# Reshaping a nanobody against a DinB-like protein, swap by swap

The target is a DinB-like domain-containing protein from Adhaeribacter.

Target sequence: MLTKNQTGTYPAYFENYVAQLPDTDVFEVLAQQPQQLRALLHQVTEENAEKGYAPGKWSIKEVLGHLTDSDRIFAYRCLCISRHETQSLPGFDENTYVQYGDFNRRSLNDLISEFELARQSHLALFSSLNQEMLDQIGLANNKSVTAKALILITAGHTLHHLNILKDRYLNHLWTA

Starting nanobody, numbered sequentially along the chain: EVQLVESGGGLVQAGGSLRLSCVASGITVEDSTLAWYRQPPGNERDWVATIMLLFPVYADSVKGRFTVSRDNAKNTLYLQMNSLEPEDTATYYCWDYLNQIWGQGTLVTVSS

Computed backbone of the complex, before any changes:
Amino acid sequence: MLTKNQTGTYPAYFENYVAQLPDTDVFEVLAQQPQQLRALLHQVTEENAEKGYAPGKWSIKEVLGHLTDSDRIFAYRCLCISRHETQSLPGFDENTYVQYGDFNRRSLNDLISEFELARQSHLALFSSLNQEMLDQIGLANNKSVTAKALILITAGHTLHHLNILKDRYLNHLWTA
Amino acid sequence: EVQLVESGGGLVQAGGSLRLSCVASGITVEDSTLAWYRQPPGNERDWVATIMLLFPVYADSVKGRFTVSRDNAKNTLYLQMNSLEPEDTATYYCWDYLNQIWGQGTLVTVSS
Repeated sequence: MLTKNQTGTYPAYFENYVAQLPDTDVFEVLAQQPQQLRALLHQVTEENAEKGYAPGKWSIKEVLGHLTDSDRIFAYRCLCISRHETQSLPGFDENTYVQYGDFNRRSLNDLISEFELARQSHLALFSSLNQEMLDQIGLANNKSVTAKALILITAGHTLHHLNILKDRYLNHLWTA
Repeated sequence: EVQLVESGGGLVQAGGSLRLSCVASGITVEDSTLAWYRQPPGNERDWVATIMLLFPVYADSVKGRFTVSRDNAKNTLYLQMNSLEPEDTATYYCWDYLNQIWGQGTLVTVSS
């Protein structure tokens, strides 16, 4: 059982993601999130999925692309650290990744399905880690982070964006 | 109308095995993310396992002893429970994440 109270070390930037998690097994949270995302977006039209809620904001499709990119990067960091990688793993510029990801060209269902497949792959990795692997400390963007913290960060990051989608993009008019 | 109906509960000796069924209507089990939860007497509902499209995830307390599976022809979710312990005594529920629907539950009692 891995909960937000058993985090190890992570950069302060991620505190808001981890703090938002429910006080339950993070594997339960991770397993629910793909269906929560699909349920949230199932009535959104392709046209509305290509819009942000304000000028300069990502579209729904771009948020989805970012979720999948981040899920892969956090899983890669978790993989490397669990394997005792000693080099600092690179950071990434999420705006540049979204810019070049061209997510609006793809269908909403394709993007949701890719997230679902990626998360299942990452859950297989996370479920394979023994306690020694979970407790490994490594460097990402030159800051200390434990492998198990990246599992919590993955769940918290997705929760953060689920809430933004619900509260900013889909509030009132898009689910009616 | 989504409906989930659990069955297969009963009294079993410690170390024994039991298979629970959750028959679904109004959804397709093959395409659904579904879960098993259990509620021990006088306690809160605990997560047991979730079956996603390709990969099941288990609570640590049941890992290696319990297996979830689907029978798509019967539109049924199963929970195979092996090496049962008295601590597994609970009412077992299936759950559909998309529609947020619980079944009615089936009681499992594991005696020493």

Every structure and binding outcome here comes from a computed prediction, not a measurement.

## 1. F55→Y/Y97→K

The binder's F55, in CDR2, rests against target L123, A124 and S127, while Y97, in CDR3, lies on target Q32. After F55→Y/Y97→K, does the nanobody bind more or less avidly?

Less avidly, the prediction suggests, and the mutant has no reliable pose. Either the added hydroxyl or the lost ring could be responsible. The starting design remains the template, the best design so far and the base for the next mutant.

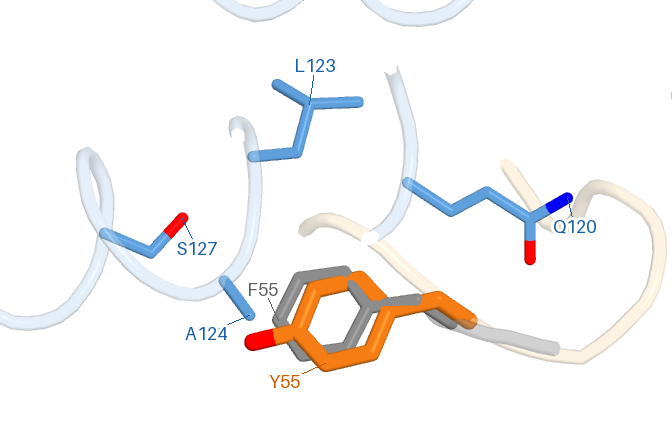
F55→Y beside target Q120, L123, A124 and S127, with the old side chain gray, the new one orange and target residues blue. Throughout, dashed lines are the polar contacts of just the one model drawn; a bond that most other predictions lack is treated as absent in the text.

## 2. T50→I

T50, in the binder's CDR2, sits against target A31. How would you describe the impact of T50→I?

Most likely negligible, as modelled, so the template stays. Isoleucine keeps the A31 contact, although binder F55 slips off target S127. Both side chains are beta-branched, which suggests that shape matters more here than threonine's hydroxyl.

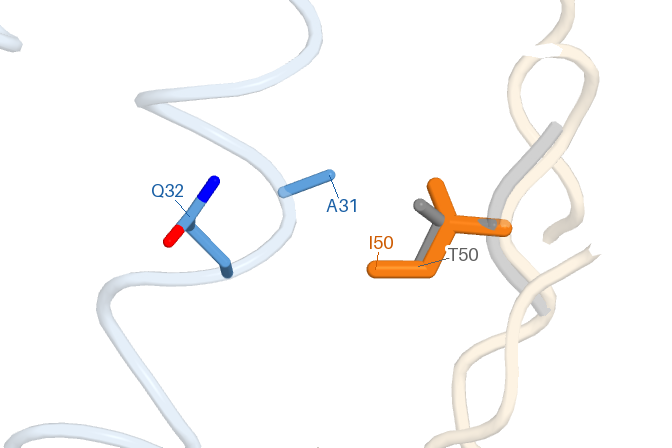
T50→I with target A31 and Q32.

## 3. Y97→W

The binder's Y97 leans on target Q32. How would Y97→W change engagement with the target?

It weakens predicted engagement, and no dependable binding pose emerges. Being aromatic is apparently not enough: the larger indole may fit poorly where tyrosine lies.

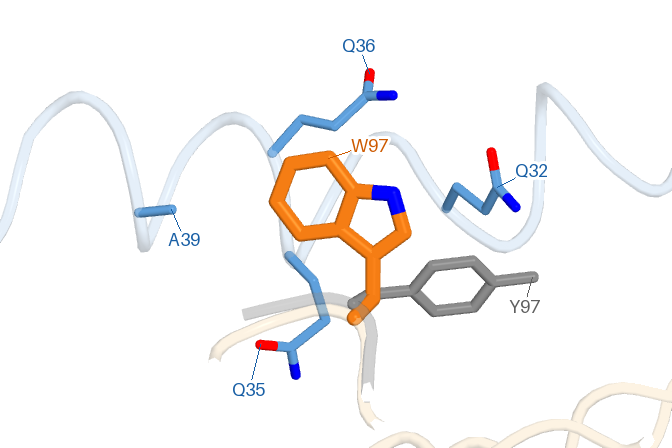
Y97→W near target Q32, Q35, Q36 and A39.

## 4. L53→P

L53, in the binder's CDR2, only grazes target Q120. What happens to affinity when L53→P is introduced?

Predicted affinity rises, and this mutant becomes the template. Proline also just grazes Q120, and binder V57 loses touch with target F27, so contacts do not explain the gain. Proline restricts the backbone and may steady the loop in a useful shape.

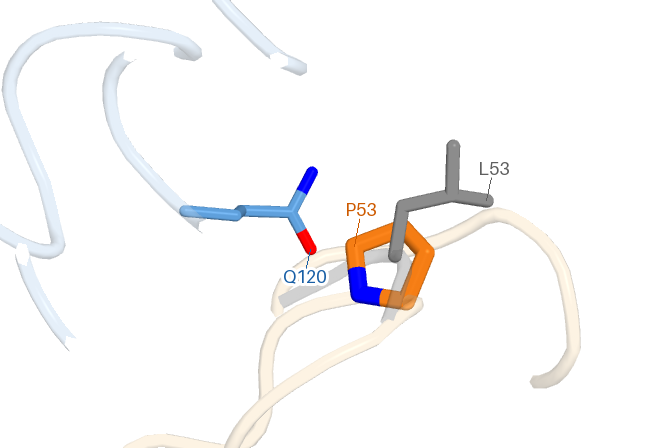
L53→P next to target Q120.

## 5. L98→E

The binder's L98, in CDR3, covers target A39. Is L98→E deleterious to binding?

Yes, it is predicted to be. Glutamate gives up A39 and merely brushes target Q35. A charged carboxylate is probably a poor replacement for leucine against alanine's nonpolar methyl group.

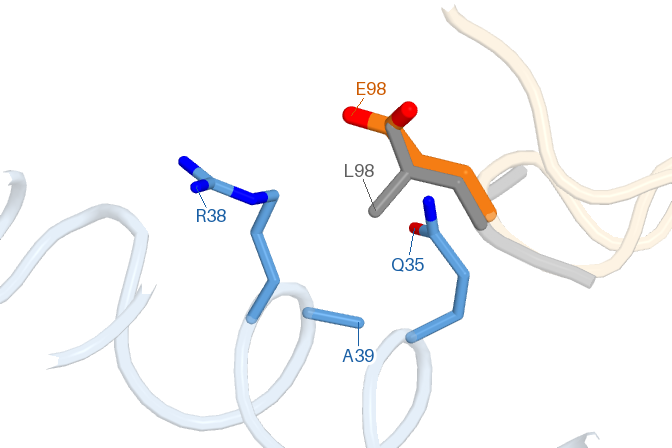
L98→E with target Q35, R38 and A39.

## 6. L54→Y/F55→L

Binder L54 meets target Q120 through packing and a backbone hydrogen bond, and F55 lies across target L123, A124 and S127. After L54→Y/F55→L, is binding more or less avid?

Far less avid, according to the prediction, with no trustworthy pose. Moving the aromatic ring one position along the loop may spoil the fit to this helix, though neither swap can be singled out.

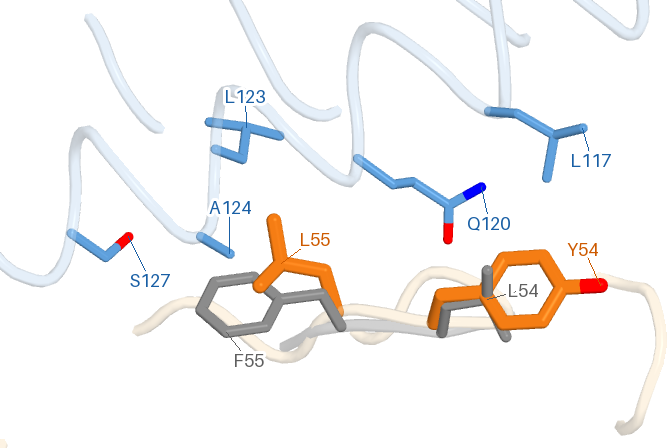
L54→Y/F55→L laid onto the template's pose, with target L117, Q120, L123, A124 and S127.

## 7. D31→E

D31, in the binder's CDR1, has no lasting contact with the target. What impact does D31→E have on binding?

A negligible one, the prediction suggests, and the template keeps D31. Glutamate makes no stable contact either. Keeping the charge while adding a methylene away from the interface presumably changes little.

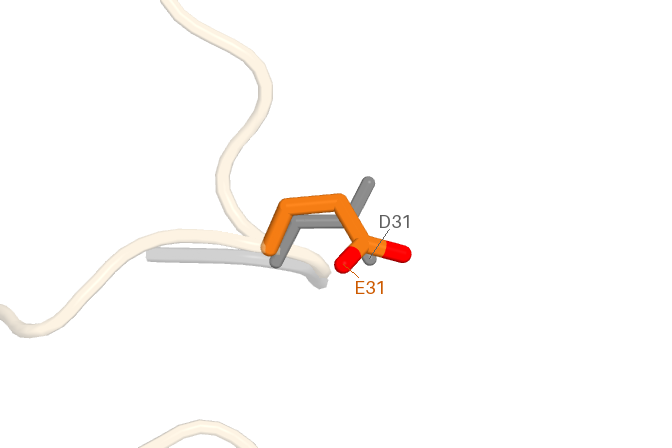
D31→E, with no target residue near enough to draw.

## 8. L54→E/Y97→R

In the template, L54 holds target Q120, and Y97 now touches target Q35 as well as Q32. How would L54→E/Y97→R alter engagement?

It sharply weakens modelled engagement, and the binder cannot be placed with confidence. Both swaps put charge where an uncharged side chain was packed, so the cost of shedding water could contribute at either site.

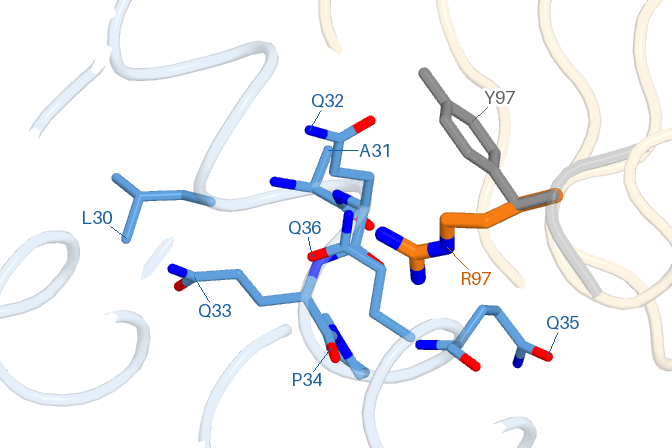
Y97→R laid onto the template's pose, along target residues L30 to Q36.

## 9. P53→L/Q100→K

Binder P53 skims target Q120, while Q100, in CDR3, makes no consistent target contact. What happens to affinity with P53→L/Q100→K?

Computed affinity falls. Leucine still skims Q120, and lysine finds no steady partner. Binder V57 regains target F27, while F55 loses target S127. Undoing the helpful proline plausibly contributes, but the lysine's share is unknown.

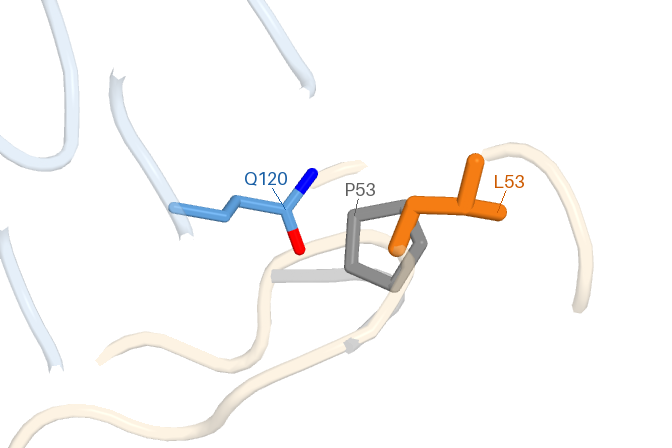
P53→L beside target Q120.

## 10. F55→Y/Y97→M

The binder's F55 ring covers target L123, A124 and S127, and its Y97 ring meets target Q32 and Q35. Is F55→Y/Y97→M deleterious?

Yes, severely so in the prediction, which yields no convincing pose. Both mutants with tyrosine at 55 lose ground, perhaps because a hydroxyl suits that largely nonpolar patch poorly. Both also replace Y97, however, so the cause stays open.

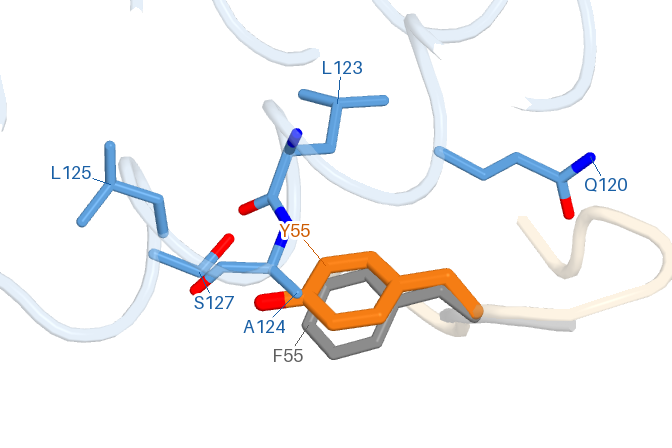
F55→Y laid onto the template's pose, with target Q120, L123, A124, L125 and S127.

## 11. T33→R/L54→N

Binder T33, in CDR1, sits against target Q35, and L54 against target Q120. After T33→R/L54→N, does the nanobody bind more or less avidly?

Much less avidly, it seems from the prediction, and its placement is uncertain. Arginine may be hard to accommodate in threonine's place, or asparagine may lack the nonpolar surface that leucine supplies.

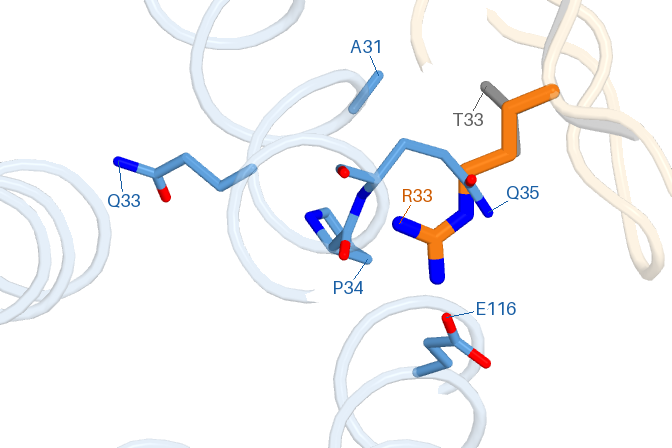
T33→R laid onto the template's pose, near target A31, Q33, P34, Q35 and E116.

## 12. T50→S/V57→M

The binder's T50 touches target A31, and V57, also in CDR2, touches target L123. How would you describe the impact of T50→S/V57→M?

Most likely strongly negative, with no reliable pose in the prediction. Serine removes a methyl group, while methionine replaces a compact side chain with a long, flexible one. Either could disturb a close fit.

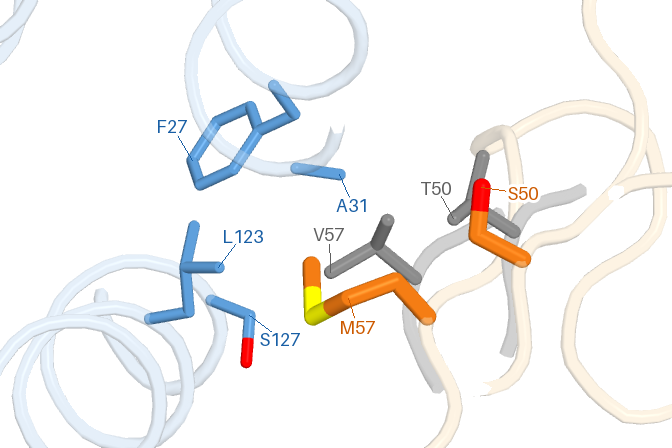
T50→S/V57→M with target F27, A31, L123 and S127.

## 13. P56→I/Q100→E

Neither P56 in the binder's CDR2 nor Q100 in its CDR3 keeps a steady hold on the target. How would P56→I/Q100→E change engagement?

It greatly strengthens predicted engagement, and both swaps join L53→P in the template. Neither new residue makes a stable target contact, though binder V57 regains target F27.

That contact hardly explains the gain, since it also returns in the weaker mutant 9. Replacing proline may let CDR2 settle differently, or glutamate may act through overall charge, but the two swaps are not tested separately.

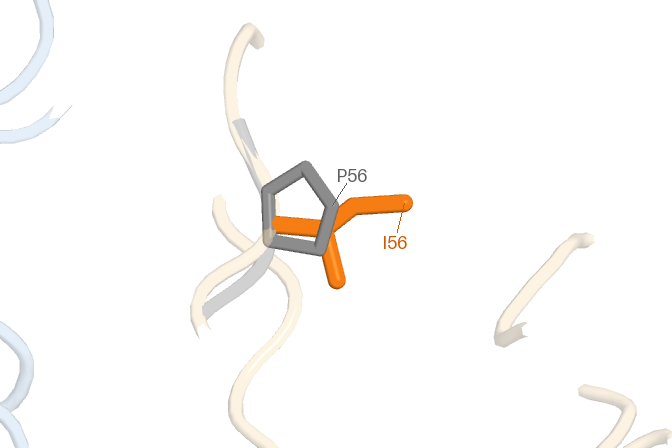
P56→I, with no target residue within drawing range.

## 14. F55→Q

In the new template, F55 spans target L123, A124 and S127, and its backbone hydrogen-bonds to target Q120. What happens to affinity when F55→Q is introduced?

Predicted affinity falls steeply, and no credible pose remains. This time the loss traces to position 55 alone. Glutamine offers the same backbone, so the likely cause is losing the broad, nonpolar ring against the helix.

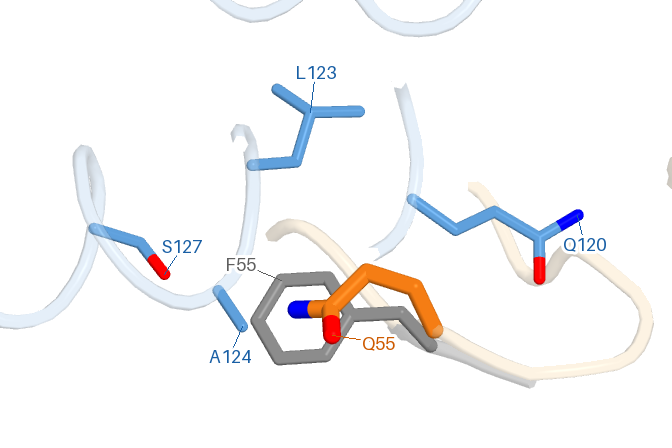
F55→Q facing target Q120, L123, A124 and S127.

## 15. T50→L

The binder's T50 still rests on target A31. Is T50→L deleterious to binding?

Yes, and the predicted loss is large. Leucine reaches target F27 and E28 as well as A31. Binder T33 and W47 gain hydrogen bonds to target Q35 and D25 respectively, and binder L54 meets target L117, while F55 loses target S127.

Added contacts evidently need not mean a better fit. Since isoleucine is tolerated on the starting template, leucine's different branching may be nudging the interface out of register.

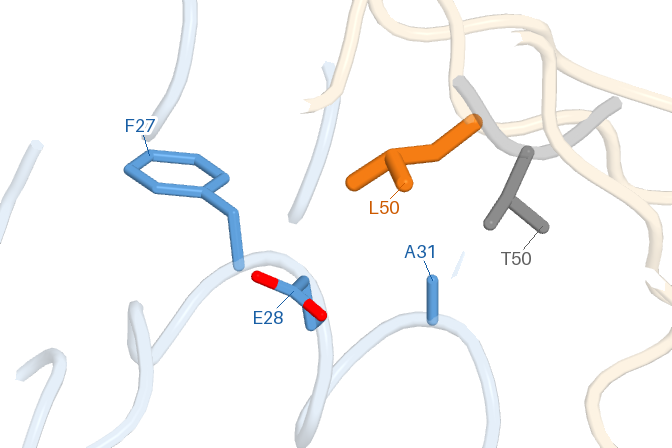
T50→L against target F27, E28 and A31.

## 16. T33→F/T50→L

The template's T33 touches target Q35, and its T50 touches target A31. After T33→F/T50→L, is binding more or less avid?

Apparently neither; predicted binding looks unchanged, and the template stays. Binder F33 spreads over target P34, Q35, E116 and Q120, while L50 meets target F27 and A31. Binder M52, F55 and V57 lose target A31, S127 and F27 respectively, and binder D46 approaches the like-charged target E28.

Compared with T50→L alone, adding T33→F recovers a large loss, possibly because the ring bridges two helical stretches. Whether it would help without L50 is untested.

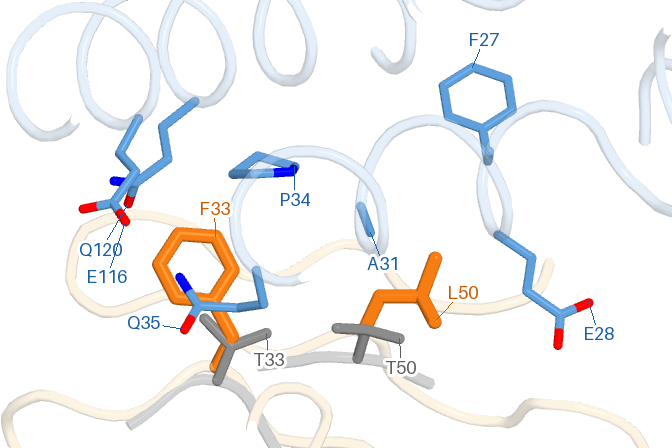
T33→F/T50→L with target F27, E28, A31, P34, Q35, E116 and Q120.

## 17. Y97→W

On the current template, Y97 lies against target Q32 and Q35. What is the impact of Y97→W in this setting?

Negative, most likely, going by the prediction. Tryptophan keeps Q32 but loses Q35. The swap now fares worse on two templates, suggesting that tyrosine's shape better matches these glutamines.

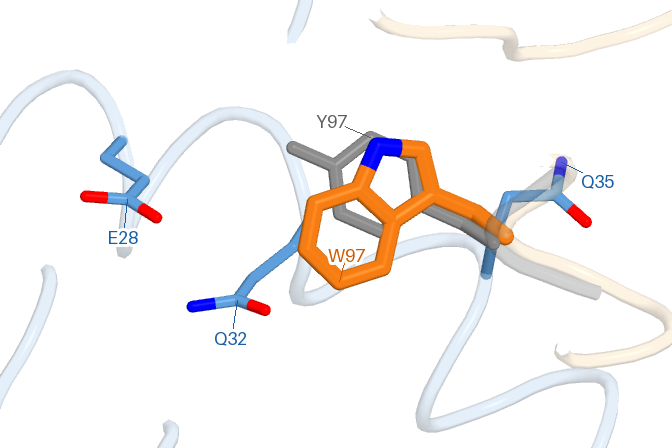
Y97→W beside target E28, Q32 and Q35.

## 18. F55→I/V57→Q

Binder F55 covers target L123, A124 and S127 and hydrogen-bonds to Q120 through its backbone, while V57 sits against target F27 and L123. How would F55→I/V57→Q change engagement?

It greatly weakens computed engagement. Isoleucine touches Q120, L123 and A124 but loses S127 and the hydrogen bond, and glutamine keeps only L123. Poorer coverage of this nonpolar patch is a plausible cause, with either swap potentially contributing.

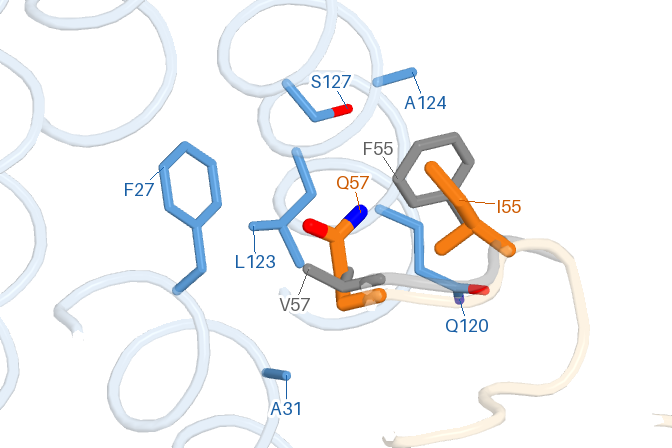
F55→I/V57→Q with target F27, A31, Q120, L123, A124 and S127.

## What this target wants from a binder

The best design is mutant 13, which carries L53→P/P56→I/Q100→E. It is predicted to bind far better than the start, with moderate confidence in the modelled interface.

Final sequence: EVQLVESGGGLVQAGGSLRLSCVASGITVEDSTLAWYRQPPGNERDWVATIMPLFIVYADSVKGRFTVSRDNAKNTLYLQMNSLEPEDTATYYCWDYLNEIWGQGTLVTVSS

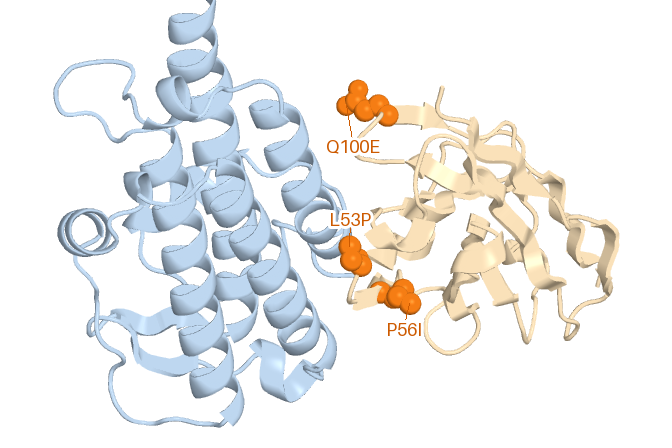
The final complex, with the target pale blue, the binder pale orange and side chains that differ from the start as orange spheres.

The predictions favor a largely nonpolar CDR2 against the target's helices. Binder M52 meets target A31, Q120 and L123, and the backbones of L54 and F55 hydrogen-bond to Q120. Phenylalanine is favored at 55, over target L123, A124 and S127, and a beta-branched residue at 50, over A31. L54 and V57 look worth keeping, although they are only ever changed alongside other swaps.

Elsewhere, the predictions favor tyrosine at binder position 97, against target Q32 and Q35, and nonpolar leucine at 98, against A39. Binder T33 also touches Q35, and its position has room for a ring, at least alongside L50. The framework contributes contacts that no swap tests: Y37 hydrogen-bonds to target E28, W47 lies on target D25, F27 and E28, and D60 hydrogen-bonds to the backbone of target M1.

The predictions generally disfavor charged or polar replacements for the packing residues, as well as tryptophan at 97 and leucine alone at 50. They favor keeping the contacting side chains and tuning nearby loop positions, such as 53, 56 and 100, that touch the target little or not at all.